# Shaping a Minibinder Against a Response Regulator

The surface in question is a short helix, its flanking loops and a neighboring strand on a response regulator from the Telluria group. A helical minibinder of 70 residues covers it.

Target sequence: METKSPWIAVVDDDAAICRALVRLLRSAGLSARAFPGGAAFLQAISEQHPCCVILDVHMPELTGLDVQARLATLAPEMGVILISGHPKPQEQFRALHQLPLAYLQKPVNDQLLLDAIAQVYPQGLLS

Starting binder: PSAAERRRAEIQFELVLQMFEDFVAHRGEFSPAERREQAGVYRETLDRLHRRAFGGPLPEEIEAQLRLLD

Predicted complex (target, then binder):
């Protein structure tokens, strides 16, 4: 089964952030789905991968860095955008091993996020 | 590399450089062994991205920052 169209995942345990980011992505013409945590996200992608995931670093149980590390094996072609309320050098160093598309500080700047997605999003879907 | 590949490498270089500068600023929080390990990874990554983006070796300014991590 061919994938239908590319889509963006948003993974954050803060539902308000998920709603805001999904709204932004949809207003830019992008298909988006939100997930309340890393485990729910990893379970959902077993059948169909998003082209890119926006991934909160600080989540309970399974951090965004834990998810990023698992994606390096499960879906190495998926673009990863990390977001953090308070980026820390040790966490940034850990993220370096699987170069993300961006590592953004909350509150997330709309244009920086869309620019990061444009690195991997198929041409023509951002028109 | 293509123009698109150079631009991507340039974006990646700027990202990693920002992380590196944060690391240098907080270097006192790391043991000497940790500083050496992380500096090695940063140097290799920055050098690779810089060569891909710009075709040349790391600027002396960045080399000087790497020396702070001895």
């Amino acid at each position: 089964m061919e994938t239908k169209s590319p889509w963006i995942a948003v993974v954050d345990d803060d539902a308000a952030i998920c709603r805001a980011l999904v709204r932004l992505l949809r207003s830019a013409g992008l298909s988006a789905r939100a997930f309340p945590g890393g485990a729910a996200f990893l379970q959902a992608i077993s059948e169909q991968h998003p082209c890119c995931v926006i991934l909160d670093v600080h989540m309970p149980e399974l951090t965004g860095l834990d998810v990023q590390a698992r994606l390096a094996t499960l879906a190495p072609e998926m673009g990863v955008i990390l977001i953090s309320g308070h980026p820390k050098p040790q966490e940034q160093f850990r993220a370096l091993h699987q170069l993300p598309l961006a590592y953004l500080q909350k509150p997330v700047n709309d244009q920086l996020l869309l620019d990061a997605i444009a690195q991997v999003y198929p041409q023509g879907l951002l028109s | 590399p293509s123009a698109a590949e150079r631009r991507r490498a340039e974006i990646q270089f700027e990202l990693v450089l920002q992380m590196f500068e944060d690391f240098v600023a907080h270097r006192g929080e790391f043991s000497p062994a940790e500083r050496r390990e992380q500096a090695g990874v940063y140097r290799e990554t920055l050098d690779r991205l810089h060569r891909r983006a710009f075709g040349g070796p790391l600027p002396e300014e960045i080399e000087a920052q790497l020396r702070l991590l001895d």

All structures and binding effects here are computed predictions, with no experimental measurement behind them. Each variant is made from and compared with the incumbent, the best design so far. Residues belong to the binder unless marked as the target's.

## 1. I11M/L15D

Problem: On helix 1, I11 grazes target Q119, while L15 rests on target P100 and Y103. What does I11M/L15D do?

Solution: It is expected to reduce affinity sharply, and no reliable binding pose emerges. Burying a charge at 15 is a plausible cause, though the mutations are not separated.

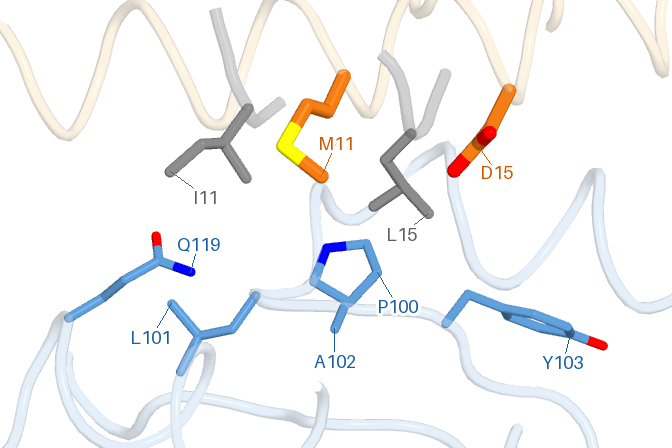
I11M/L15D, with old side chains gray, new ones orange, and target residues including P100, Y103 and Q119 blue. Each close-up shows one of several predicted models, with close polar atoms joined by dashes; the description keeps to bonds found in a majority of the models.

## 2. M19F

Problem: M19, on helix 1, lies against target Q92 and Y103. How does the aromatic M19F fare?

Solution: It is far inferior by the score, with no dependable pose. In this setting, a rigid ring may fit less easily than flexible methionine.

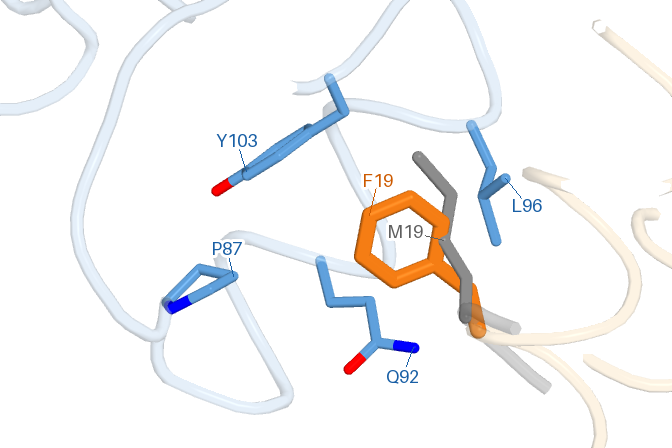
M19F beside target Q92, L96 and Y103.

## 3. L15Y

Problem: What if L15Y puts a ring where leucine meets target P100 and Y103?

Solution: Predicted affinity drops steeply, and the binder's placement becomes uncertain. Tyrosine may be too bulky here.

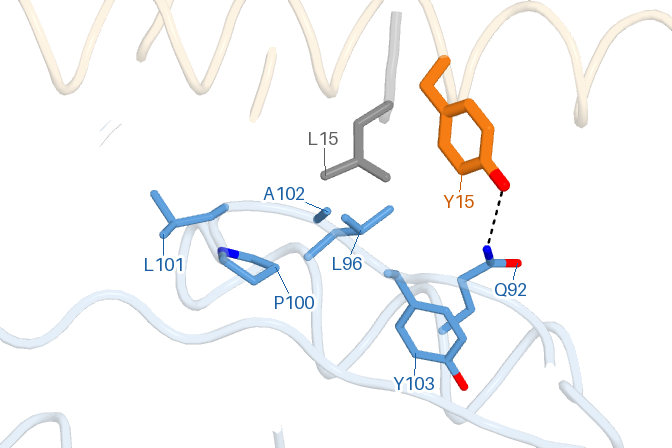
L15Y with target L96, P100 and Y103.

## 4. Y42I

Problem: Y42, on helix 2, leans on target F93 and L96. What follows from Y42I?

Solution: The variant is far inferior by the score and lacks a credible pose. Isoleucine probably cannot match the ring's reach across both hydrophobic partners.

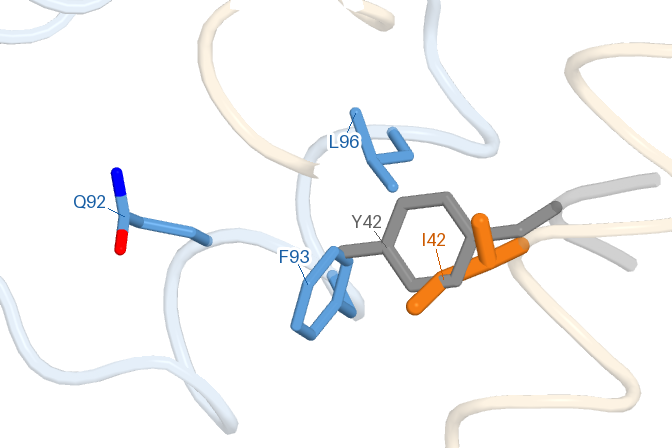
Y42I facing target Q92, F93 and L96.

## 5. Q38I/Q65L

Problem: Q38, on helix 2, touches target F93; Q65, on helix 3, has no lasting target contact. What does Q38I/Q65L change?

Solution: Expected affinity is about level, and the incumbent stays. I38 still meets target F93 and L65 remains uninvolved, suggesting that this contact needs no amide.

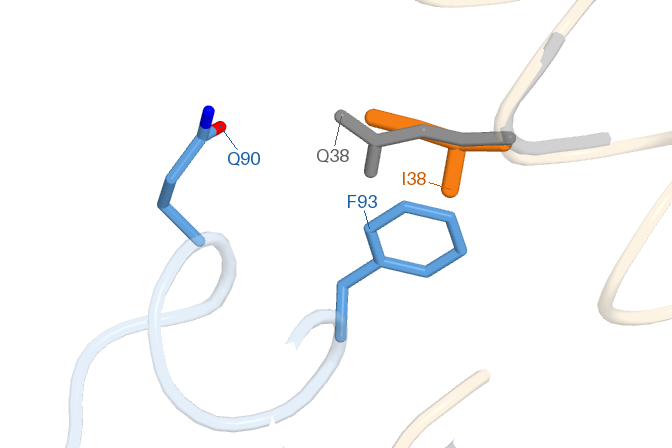
Q38I near target Q90 and F93.

## 6. L15F/L49D

Problem: L15 contacts target P100 and Y103, and L49, on helix 2, brushes target L99. How does L15F/L49D compare?

Solution: By the score it is far inferior, with no trustworthy pose. The ring could crowd the interface, or aspartate could disturb the binder's hydrophobic packing.

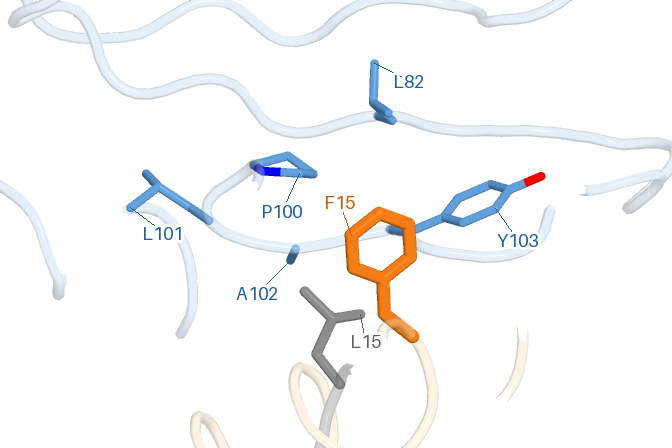
L15F with target P100, A102 and Y103.

## 7. M19L

Problem: M19L exchanges one aliphatic side chain for another against target Q92 and Y103. What happens?

Solution: It is expected to reduce affinity greatly, and no convincing complex emerges. Hydrophobicity alone seems insufficient; methionine's unbranched shape may matter.

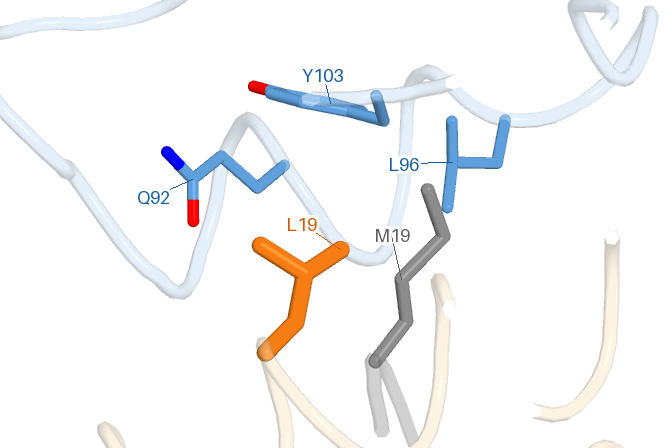
M19L beside target Q92, L96 and Y103.

## 8. D22N

Problem: D22, on helix 1, only skims target P89 and Q92. What comes of removing its charge with D22N?

Solution: The mutation is expected to enhance affinity greatly, and this variant becomes the incumbent. N22 hydrogen-bonds to target Q92 and the backbone of target P87, while Q12 and V16 gain contact with target L99. The likely reason is that an amide can donate hydrogen bonds, which a carboxylate cannot.

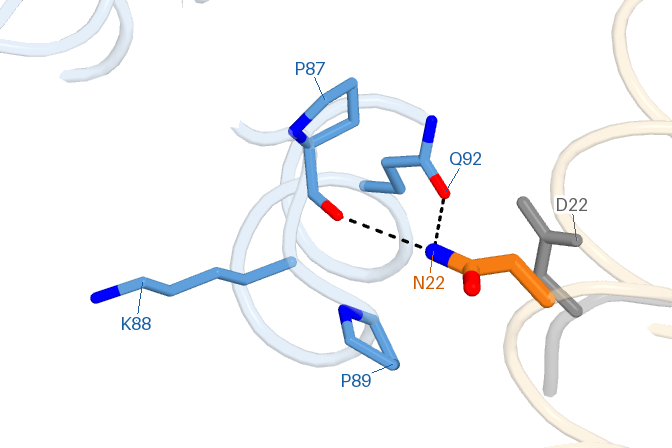
D22N with target P87, K88, P89 and Q92.

## 9. S31P/D70Q

Problem: Loop residues S31 and D70 make no persistent contact with the target. What is the effect of S31P/D70Q?

Solution: It is superior by the score, so both mutations are carried forward. Neither new residue engages the target, leaving the gain unexplained by contacts. A stiffer loop or the lost negative charge might contribute.

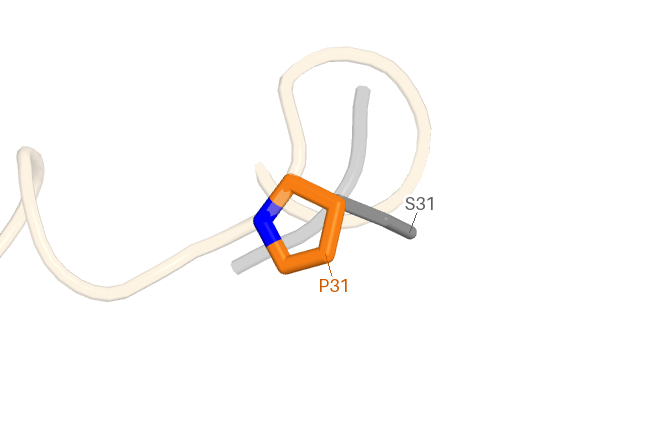
S31P, with no target residue near enough to draw.

## 10. Q38P

Problem: Q38 sits against target F93. How does Q38P fare?

Solution: It is expected to reduce affinity. P38 keeps that contact, but V16 loses target L99. Proline, lacking a backbone amide hydrogen, may distort helix 2 and shift the binder.

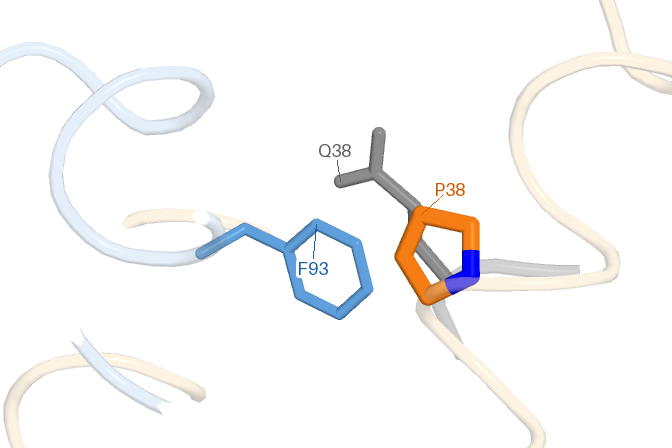
Q38P next to target F93.

## 11. M19F/Q38P

Problem: M19 now touches target Q92, A95 and L96, and Q38 touches target F93. What does M19F/Q38P yield?

Solution: The score is about even, and the incumbent remains. F19 meets target Q92, L96 and Y103, while P38 retains target F93. Each mutation was unfavorable alone, though M19F was tried before the incumbent changed; perhaps a shifted helix accommodates the ring.

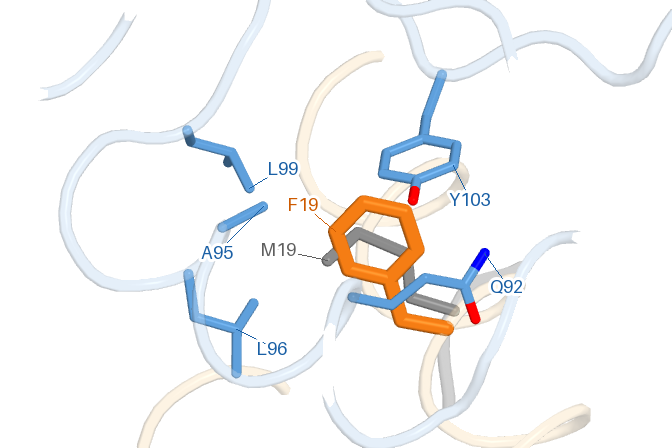
M19F among target Q92, A95, L96 and Y103.

## 12. M19F/Q65L

Problem: With M19 against target Q92, A95 and L96, and Q65 outside the interface, what about M19F/Q65L?

Solution: This pair is far inferior by the score and has no reliable pose. Q65L appeared in a neutral variant earlier, so suspicion falls on F19, whose fit seems to depend on its surroundings.

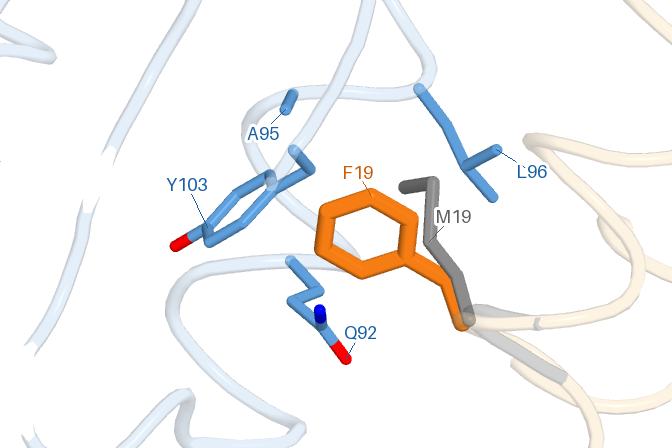
M19F, with the variant overlaid on the earlier design's pose, near target Q92, A95, L96 and Y103.

## 13. T45I

Problem: T45, on helix 2, has no regular partner on the target. What does the more hydrophobic T45I bring?

Solution: Predicted affinity hardly moves, and the mutation is not kept. I45 reaches target L96 and M19 gains target P100, so added contacts need not mean a better design.

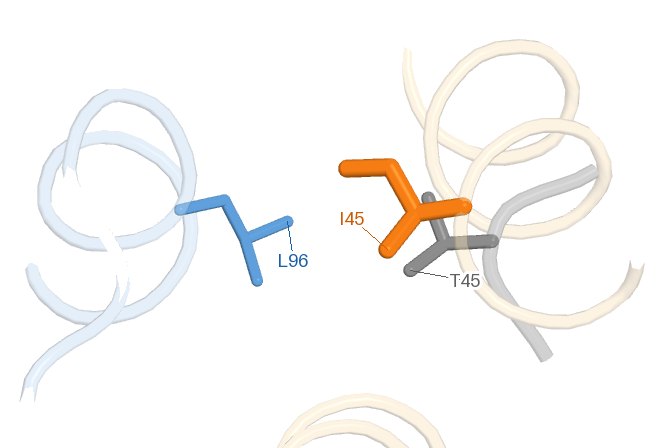
T45I beside target L96.

## 14. M19I/F30M

Problem: M19 contacts target Q92, A95 and L96, while loop residue F30 covers target P89 and Q90. Where does M19I/F30M land?

Solution: It is expected to reduce affinity substantially. I19 loses target A95, and M30 only grazes target P89. V16 also leaves target L99, and N22 loses its bond to the target P87 backbone. Either mutation could be loosening the wider interface.

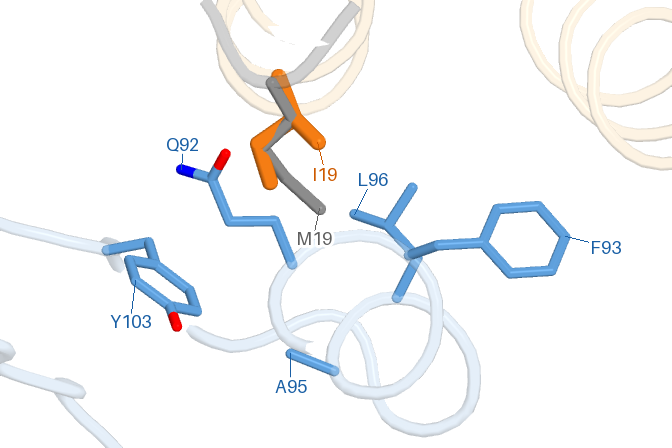
M19I with target Q92, A95 and L96.

## 15. H26Y/Q38V

Problem: H26, on helix 1, rests on target P89, and Q38 on target F93. How does H26Y/Q38V compare?

Solution: It is inferior by the score. Both contacts persist, so they offer no explanation. Tyrosine's bulk or valine's low helix propensity might be responsible.

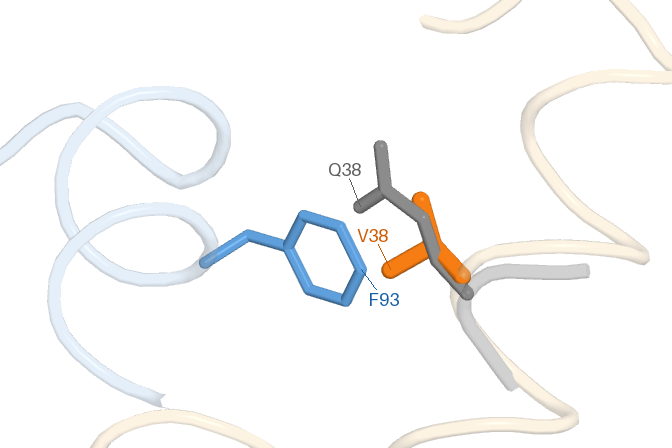
Q38V next to target F93.

## 16. V16A/M19F

Problem: On helix 1, V16 meets target L96 and L99, and M19 meets target Q92, A95 and L96. What results from V16A/M19F?

Solution: Expected affinity is essentially unchanged, so the incumbent holds. A16 merely brushes target L96, but F19 adds target L99 and Y103, and T45 reaches target L96. The smaller neighbor may make room for the ring.

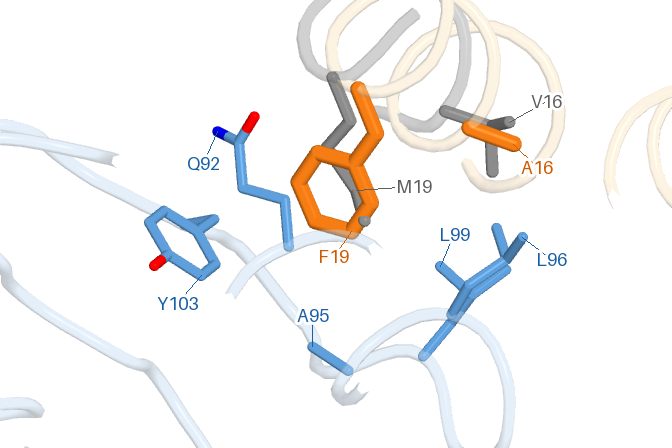
V16A/M19F with target Q92, A95, L96, L99 and Y103.

## 17. I11T

Problem: I11 makes glancing contact with target Q119. What does the more polar I11T do?

Solution: The variant roughly ties the incumbent and is not adopted. T11 touches target Q119 just as lightly, suggesting a peripheral position.

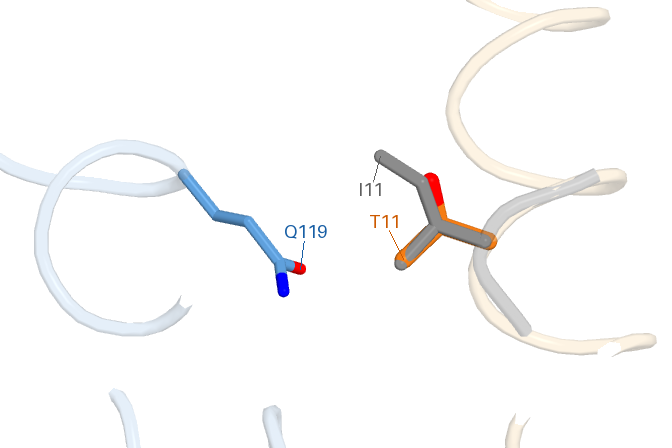
I11T near target Q119.

## What the target asks of a binder

The best design overall is D22N/S31P/D70Q, far superior to the start by the score, with a confidently predicted interface.

Final binder: PSAAERRRAEIQFELVLQMFENFVAHRGEFPPAERREQAGVYRETLDRLHRRAFGGPLPEEIEAQLRLLQ

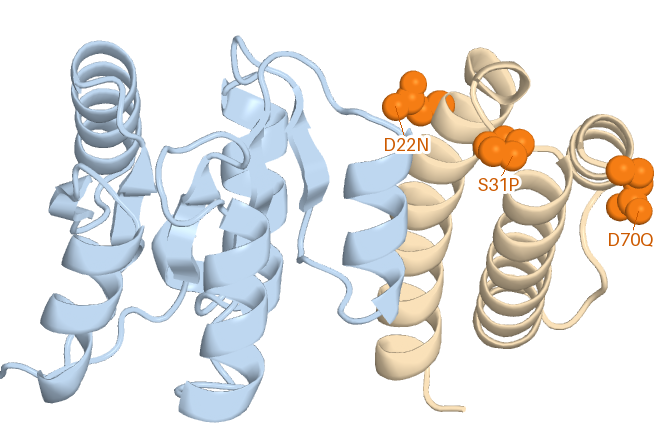
The final complex, with the target pale blue, the binder pale orange, and the D22N/S31P/D70Q side chains as orange spheres.

The predictions favor a closely fitted hydrophobic center: leucine at 15 against target L99, P100, A102 and Y103; valine at 16 against target L96 and L99; and flexible methionine at 19 across target Q92, A95 and L96. From helix 2, aromatic Y42 spans target F93 and L96, with Q38 and V41 also meeting target F93.

Beside that center, they favor a neutral amide at 22, bonding to target Q92 and the target P87 backbone, with H26 and F30 covering target P89. Away from the interface, P31 and Q70 are favored as a pair.

They disfavor tyrosine at 15, leucine at 19, isoleucine at 42 and, on its own, proline at 38. Aspartate or phenylalanine at 15 and isoleucine at 19 are suspect, though tested only in pairs. Phenylalanine at 19 is tolerated only alongside certain other mutations, and even then brings no predicted gain over the incumbent.